Substitutions in an antibody Fv modelled against a DUF2635 protein

The starting design is an antibody Fv, made of heavy-chain (HC) and light-chain (LC) variable domains, that sits across a loop and a helix of a DUF2635 domain-containing protein from Gammaproteobacteria. Every structure and outcome here is computed by a predictive model, and none is measured.

Target: MQVIAAPGHQVPTEEDPYKYIGEAKAVDVADTSYYRRRLAAKELLIPVDQSALKEPPVDKKTRASAKQPAQESTE

Starting design: VH: EVQLQQSGAELVRAGSSVKMSCKASGYFSIDDVINWVKQRPGQGLEWIGYILAHNGDTKYNEKFKGKTTLTVDKSSSTAYMQLRSLTSEDSAVYFCARDIITTQGEENSYWGQGTTLTVSS VL: DIQMTQTTSSLSASLGDRVTISCRASQDISNYLNWYQQKPDGTVSLLIYYASNLASGVPSRFSGSGSGTDYSLTISNLEQEDIATYFCQQIQSTPFTFGGGTKLEIK

Structure prediction before any mutation:
């Protein structure tokens, strides 16, 4: 399923908690209880209009981990 | 309350195994990552690996694969580390550290008091 | 593996001094760097995360700076309780390696 972070959120990925889903770009994630809990909490959203998905200034106070080339979890 | 309580000091023979515990006060959440760290006397810190409290998924330092097994029991809010085939090089203090990573980008890291392991020949 | 180097293993300073502890990575870690304090009794606490963010409850006399491969922890107005060993850690990629530590003593 496709998800995007709600405004002002950086949501840790299930597979790597030191990486995150931001509000600038929707990503495809597995339909798991983890992501459904994040959706229920309104920390993640189902994208409906790309114009509503703005990138916040992430350099202010946050952990900006997901920009790195993801190491294979080696799953 | 985010305090971590680690199990007591261990004196064990070379070649045996040991399992130490790290109990959180309160419940583990989906935000919890439990790291394990080794410190030899008078030495620096060495990262062993982590376990995700909500699903039990692990990442290991390759140096410790085969030596260590990380597990978690959500019902008791306790993480475990097992070390096998012990040698004198395993004598150290072992810490657990609870990392809590919020969706606002804050990181908190809470460390247990450490478990001293002494391996005798 | 990313190697973390703290070239100063031991540092002596006076109460009220400003001290700076350096940490260098073997490659760019893009500010994925934490600082920890280990007290003489063995207690470990997070001081700084993501190179410059002050962890909750940490006194404002602690600060972190740097980028790329070169990072620093600064303690202003040194106090008696700051006697400790200070470790940097990179969390850019596993294994999450630590520097060798810098022991701070007050003369």
């Amino acid at each position: 399923m496709q998800v995007i972070a709600a405004p002002g959120h950086q949501v840790p990925t299930e597979e790597d908690p030191y990486k995150y889903i931001g509000e600038a770009k929707a990503v495809d994630v597995a339909d798991t209880s983890y992501y459904r809990r994040r959706l229920a909490a309104k920390e993640l959203l189902i994208p409906v209009d790309q114009s509503a998905l703005k990138e916040p200034p992430v350099d202010k106070k946050t952990r900006a981990s997901a920009k790195q080339p993801a190491q294979e979890s080696t799953e | 309350e985010v305090q971590l309580q680690q199990s007591g000091a261990e004196l064990v023979r070379a070649g045996s195994s040991v399992k130490m515990s790290c109990k959180a006060s309160g419940y583990f959440s989906i935000d919890d990552v439990i790291n394990w760290v080794k410190q030899r006397p008078g030495q620096g810190l060495e990262w062993i690996g982590y376990i995700l409290a909500h699903n039990g998924d692990t990442k290991y330092n390759e140096k410790f694969k085969g030596k260590t097994t990380l597990t978690v029991d959500k019902s008791s809010s306790t993480a475990y580390m097992q070390l096998r085939s012990l040698t004198s090089e395993d004598s150290a203090v072992y810490f657990c550290a609870r990392d809590i990573i919020t969706t606002q980008g804050e990181e908190n890291s809470y460390w247990g008091q450490g478990t001293t392991l002494t391996v005798s020949s | 593996d990313i190697q973390m180097t703290q070239t100063t293993s031991s540092l002596s300073a006076s109460l009220g001094d400003r001290v700076t502890i350096s940490c260098r990575a073997s490659q760019d870690i893009s500010n994925y760097l934490n600082w920890y304090q280990q007290k003489p009794d063995g207690t470990v606490s997070l001081l700084i995360y993501y190179a410059s963010n002050l962890a909750s409850g940490v006194p404002s006399r602690f600060s972190g700076s740097g980028s790329g491969t070169d990072y620093s922890l600064t303690i202003s107005n040194l106090e008696q309780e700051d006697i400790a060993t200070y470790f940097c850690q990179q969390i850019q990629s596993t294994p999450f390696t630590f520097g060798g530590g810098t022991k701070l003593e007050i003369k």

Numbering runs sequentially along each chain, without a standard antibody scheme. Antibody residues are marked HC or LC, and unmarked residues are the target's.

The target's loop residue Y18 lies among HC V33, HC Y50, HC I101, LC I91 and LC F96, and forms hydrogen bonds with HC N35 and HC D99. Neighbouring P17 meets HC V33, HC Y50 and HC L52. On the helix, HC I30 rests against Y34, R37 and R38, HC H54 touches Y34, and HC D31 makes a salt bridge with R38. HC T103 pairs backbone to backbone with Q10 and contacts V11 and E43. Each mutant is built on the current lead and compared with it, beginning with this design.

1. HC I30D puts a carboxylate in CDR-H1, where isoleucine lies against Y34, R37 and R38. The mutant is predicted to bind more weakly. The aspartate only grazes S33 and R37, the Fv moves, and HC T103 loses contact with V11. Although arginines might seem to invite an acid, this patch probably favors a nonpolar group against their stems and the tyrosine ring.

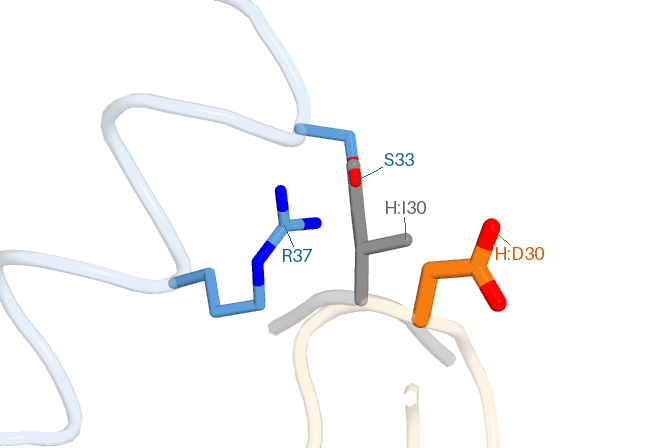
HC I30D near S33 and R37, with the earlier binder laid onto the new pose and, as in all close-ups, the old side chain gray, the new one orange and target residues blue. Dashes in these pictures mark polar contacts in a single prediction; the discussion ignores those that don't recur across predictions.

2. HC Y50W enlarges a CDR-H2 ring that contacts P17 and Y18, while HC D99Y replaces a CDR-H3 hydrogen-bond partner of Y18. The pair scores far below the current lead. The model cannot place the Fv reliably. Crowding around Y18 and loss of the hydrogen bond are both plausible causes, but the substitutions cannot be judged separately.

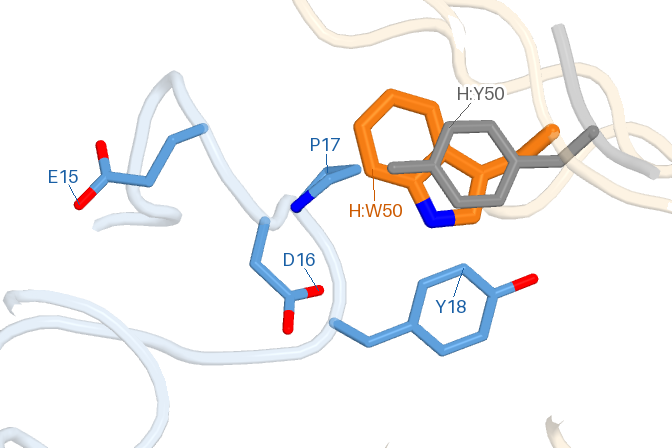
HC Y50W with target residues E15, D16, P17 and Y18.

3. LC Y32F removes the hydroxyl from a CDR-L1 tyrosine that brushes Q68, and LC I91A shortens a CDR-L3 side chain resting on Y18. A large predicted loss follows, with no dependable arrangement of the complex. Alanine could leave a gap beside Y18, though the missing hydroxyl may also matter.

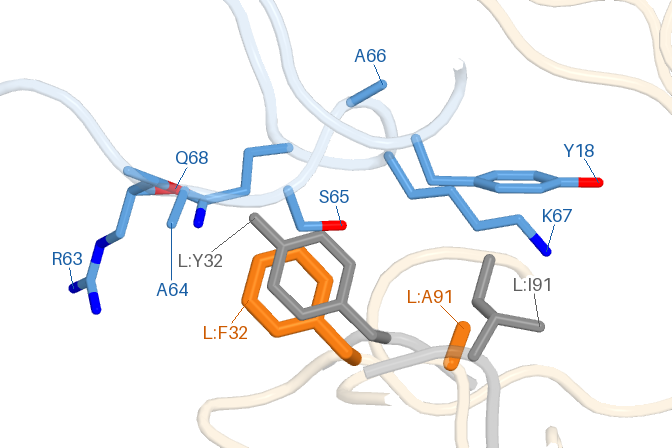
LC Y32F and LC I91A with Y18 and the stretch from R63 to Q68.

4. HC V33L lengthens a CDR-H1 residue touching P17 and Y18, and LC Y32W enlarges the ring near Q68. By the model, this mutant is much less likely to bind. Its placement is too uncertain to read contacts from, but either larger side chain might exceed the space available.

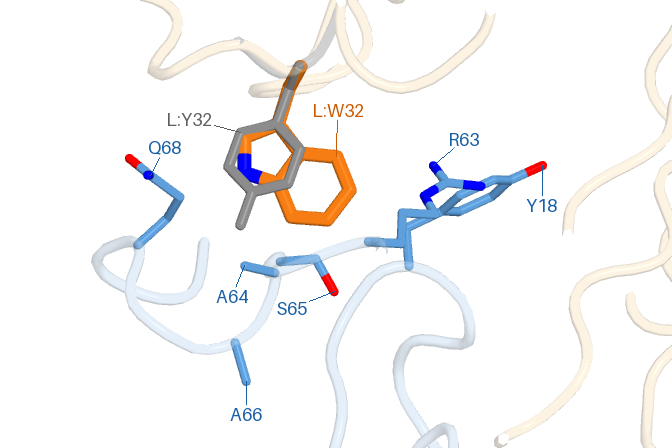
LC Y32W, laid onto the earlier design's pose, with Y18, R63 to A66 and Q68.

5. HC I101F exchanges a branched CDR-H3 side chain lying against Y18 for an aromatic ring. It scores below the current lead, and no reliable docking emerges. Both residues are hydrophobic, so shape probably matters here as well as nonpolar character.

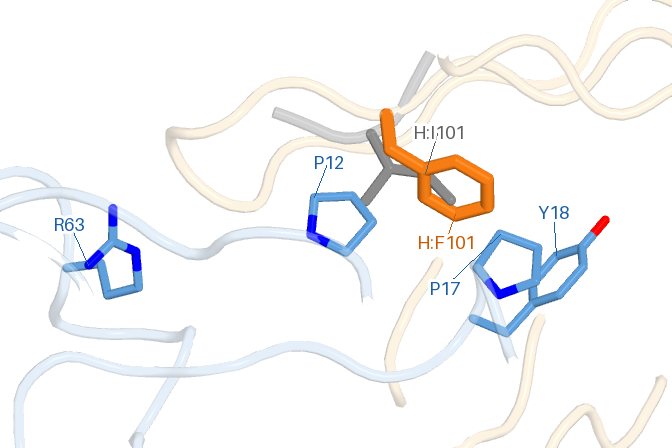
HC I101F with P12, P17, Y18 and R63.

6. HC T102S takes a methyl group from a CDR-H3 residue in faint contact with Q10. Predicted binding is essentially unchanged. Serine touches Q10 just as lightly, and HC I101 picks up a contact with P12. The methyl group seems dispensable, and the substitution is not kept.

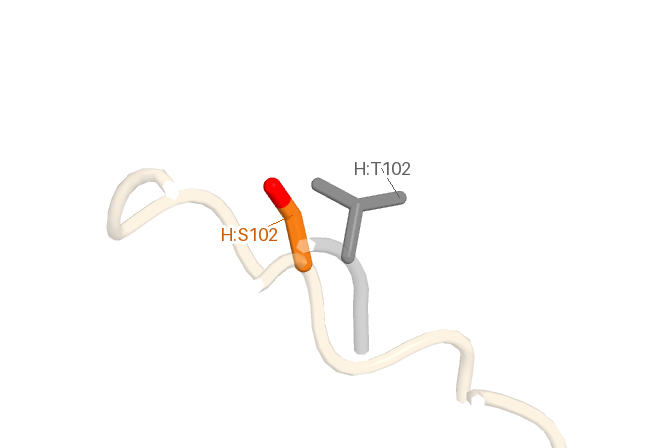
HC T102S, with no target residue close enough to be drawn.

7. HC G105N adds an amide side chain in CDR-H3, where glycine just reaches Q10. The mutant scores level with the current lead. Asparagine settles against Q10, the Fv adjusts its position, and HC T103 gains a hydrogen bond to H9. The added contacts bring no net benefit, for reasons they do not reveal, and glycine stays.

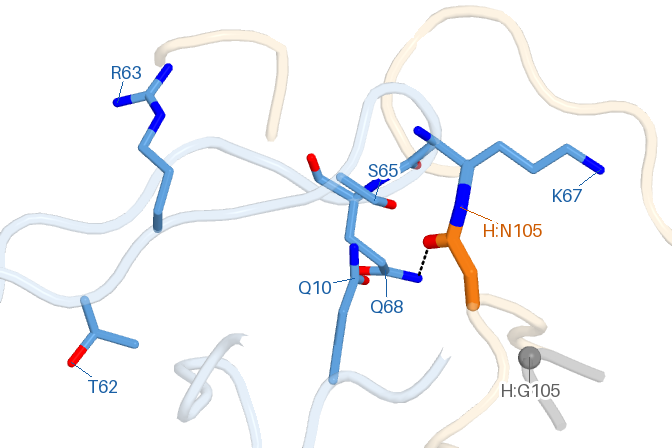
HC G105N with Q10, T62, R63, S65, K67 and Q68.

8. HC N55Q extends a CDR-H2 amide that skims E14, and LC I91M replaces the isoleucine against Y18 with an unbranched chain. The result is a predicted loss. In the displaced complex, the glutamine grazes Y34, while the methionine still contacts Y18 and adds a backbone hydrogen bond with K19. These contacts do not explain the decline, which could come from either substitution.

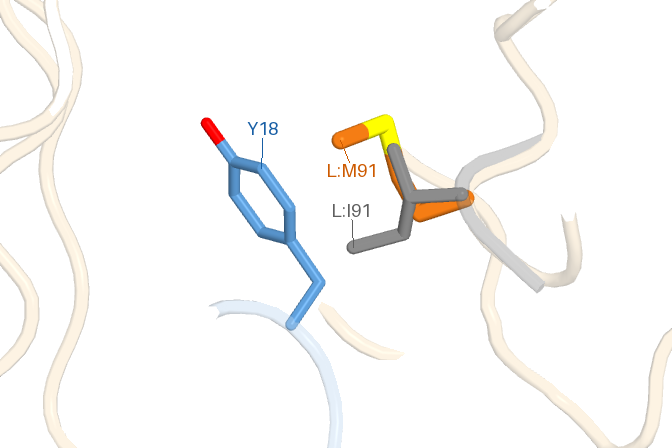
LC I91M beside Y18, with the earlier binder laid onto the new pose.

9. HC I101S makes a nonpolar neighbour of Y18 small and polar, and LC Y32R places a positive charge where tyrosine brushes Q68. Weaker binding is predicted, and the model settles on no trustworthy orientation. Serine would cover less of Y18, and arginine might be repelled by the lysines nearby, so the cause remains open.

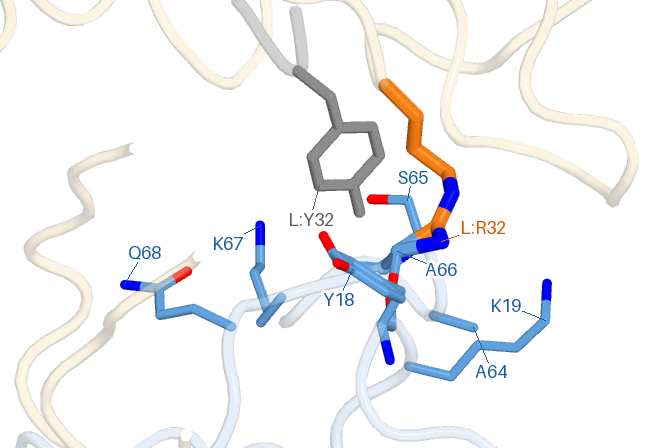
LC Y32R with Y18, K19 and the stretch from A64 to Q68.

10. LC Y32K changes only the tyrosine at the edge of Q68. This mutant is less likely to bind, by the model. The Fv repositions, and the lysine lies against K61. A positive charge may be a poor match for this basic stretch of the target.

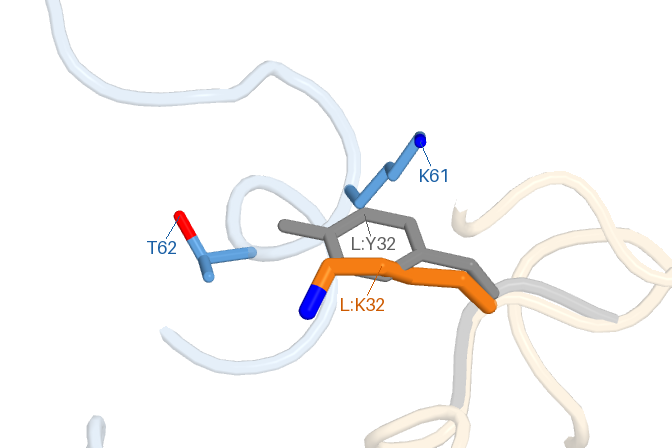
LC Y32K near K61 and T62, with the earlier binder laid onto the new pose.

11. LC Y32L replaces the same lightly engaged tyrosine with an aliphatic side chain. It scores about the same as the current lead and is not retained. The leucine contacts L45, but the Fv docks in a different way, so the tie does not show that leucine can stand in for tyrosine at the original site.

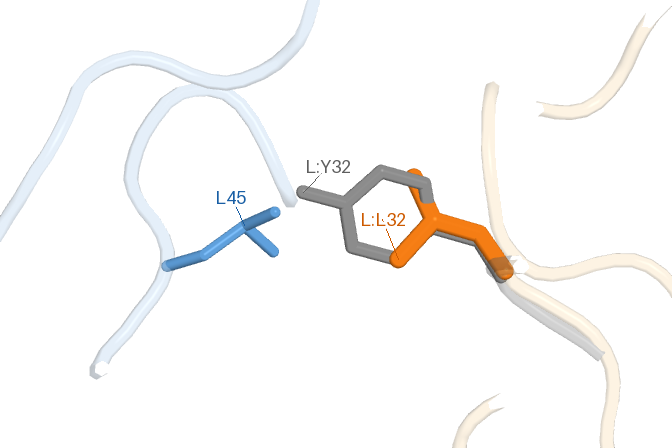
LC Y32L beside L45, with the earlier binder laid onto the new pose.

12. LC I91W brings a bulky indole to the position where isoleucine meets Y18. The mutant is predicted to bind more weakly, and its position on the target is uncertain. Mutants carrying alanine or methionine here also lose, albeit with second substitutions, which suggests a space fitted to isoleucine.

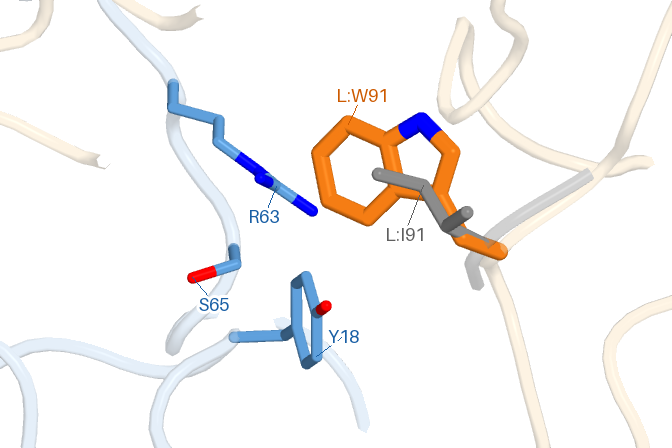
LC I91W, laid onto the earlier design's pose, with Y18, R63 and S65.

13. HC D99P replaces the aspartate hydrogen-bonded to Y18, and HC Q104R puts a charge where glutamine grazes H9. Together they give a large predicted loss and no credible complex. Proline cannot supply the side-chain hydrogen bond and may distort CDR-H3. Both mutants lacking HC D99 fare badly, though neither isolates it.

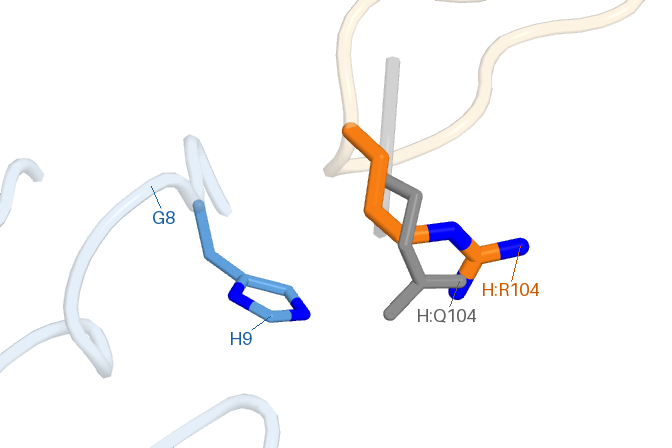
HC Q104R with G8 and H9.

14. HC Q104L makes the residue grazing H9 nonpolar, and LC F96Q swaps a CDR-L3 ring lying against Y18 for an amide. The mutant is predicted to bind more tightly and becomes the current lead, carrying both substitutions forward. With some movement of the Fv, leucine now rests against H9, while the new glutamine only brushes Y18. Nonpolar contact with the histidine ring may account for the gain, but neither substitution is tested alone.

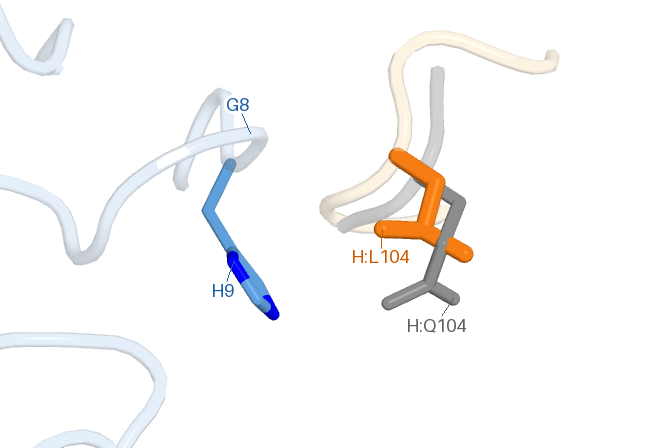
HC Q104L with G8 and H9.

15. HC N35D turns a CDR-H1 amide hydrogen-bonded to Y18 into an acid, and LC I91V trims another Y18 contact by one carbon. The mutant falls far below the current lead in the prediction and cannot be placed with confidence. A second carboxylate near HC D99 could be costly to bury, and valine could loosen the fit; either or both may be responsible.

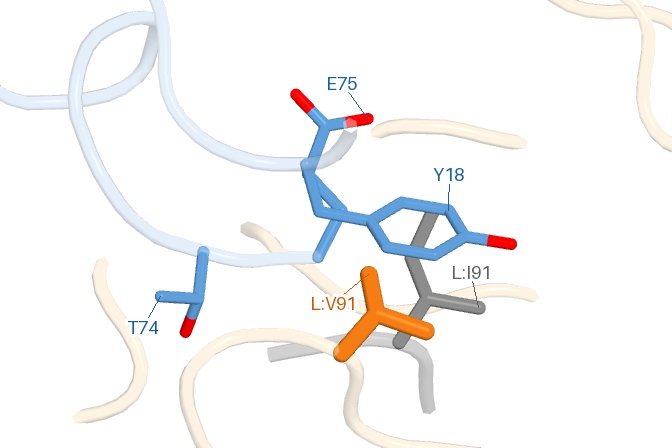
LC I91V with Y18, T74 and E75.

16. HC E107L removes a negative charge from a CDR-H3 residue that only skirts Y18. This is a predicted gain, and the substitution is kept. Leucine also makes little contact with Y18, but the Fv resettles: HC T103 forms a hydrogen bond to E43, HC E106 makes a salt bridge with K67, and LC N31 meets P69. Contacts of HC T103 with H9 and of LC Y32 with K19 disappear. The benefit appears indirect, perhaps because losing the charge lets CDR-H3 sit more favorably.

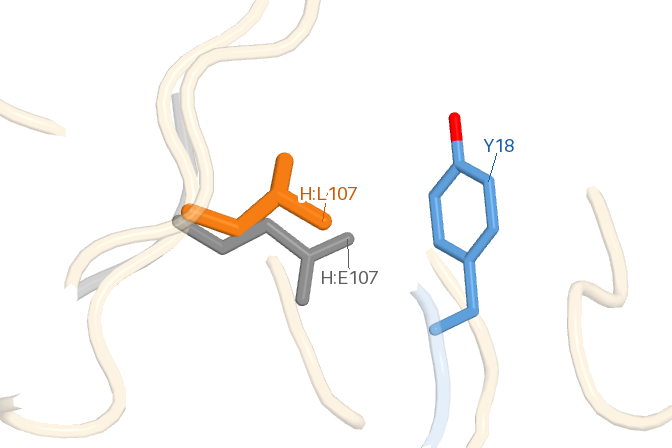
HC E107L beside Y18.

The best design overall is mutant 16, which carries HC Q104L, HC E107L and LC F96Q. It scores far above the starting design, although its modelled interface is only moderately confident.

Final design: VH: EVQLQQSGAELVRAGSSVKMSCKASGYFSIDDVINWVKQRPGQGLEWIGYILAHNGDTKYNEKFKGKTTLTVDKSSSTAYMQLRSLTSEDSAVYFCARDIITTLGELNSYWGQGTTLTVSS VL: DIQMTQTTSSLSASLGDRVTISCRASQDISNYLNWYQQKPDGTVSLLIYYASNLASGVPSRFSGSGSGTDYSLTISNLEQEDIATYFCQQIQSTPQTFGGGTKLEIK

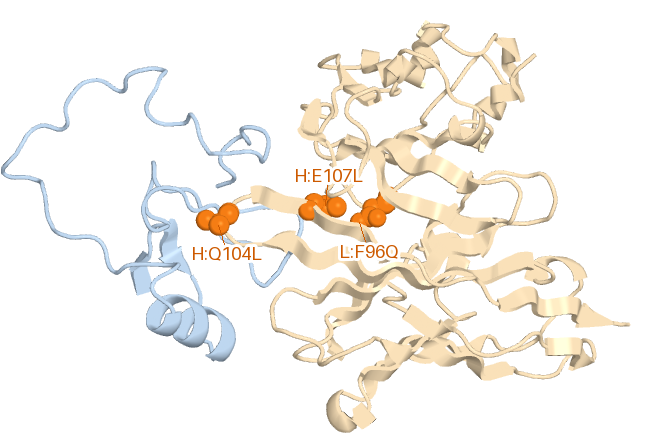
The whole final complex, with the target pale blue, the binder pale orange and the side chains that differ from the start as orange spheres.

The predictions favor a binder that closely encloses P17 and Y18. HC V33, HC Y50, HC I101 and LC I91 supply nonpolar surfaces, while HC N35 and HC D99 supply hydrogen bonds to Y18. Every mutant altering one of these six scores lower, though only HC I101F and LC I91W are tested singly. The ring of LC F96 appears dispensable, at least alongside HC Q104L. On the helix, the model favors a hydrophobic side chain at HC 30, beside the salt bridge from HC D31 to R38.

Along CDR-H3, the favored arrangement keeps HC T103 paired with Q10 and bonded to E43, with leucine at HC 104 against H9, leucine at HC 107, and an acid at HC 106 facing K67. The light chain completes the modelled interface: LC N31, LC Y32, LC Y49, LC Y50 and LC N53 cover K67 to P69, and LC Q92 forms hydrogen bonds with K19. The predictions argue against an acid at HC 30, a positive charge at LC 32, and added bulk or lost hydrogen bonds around Y18.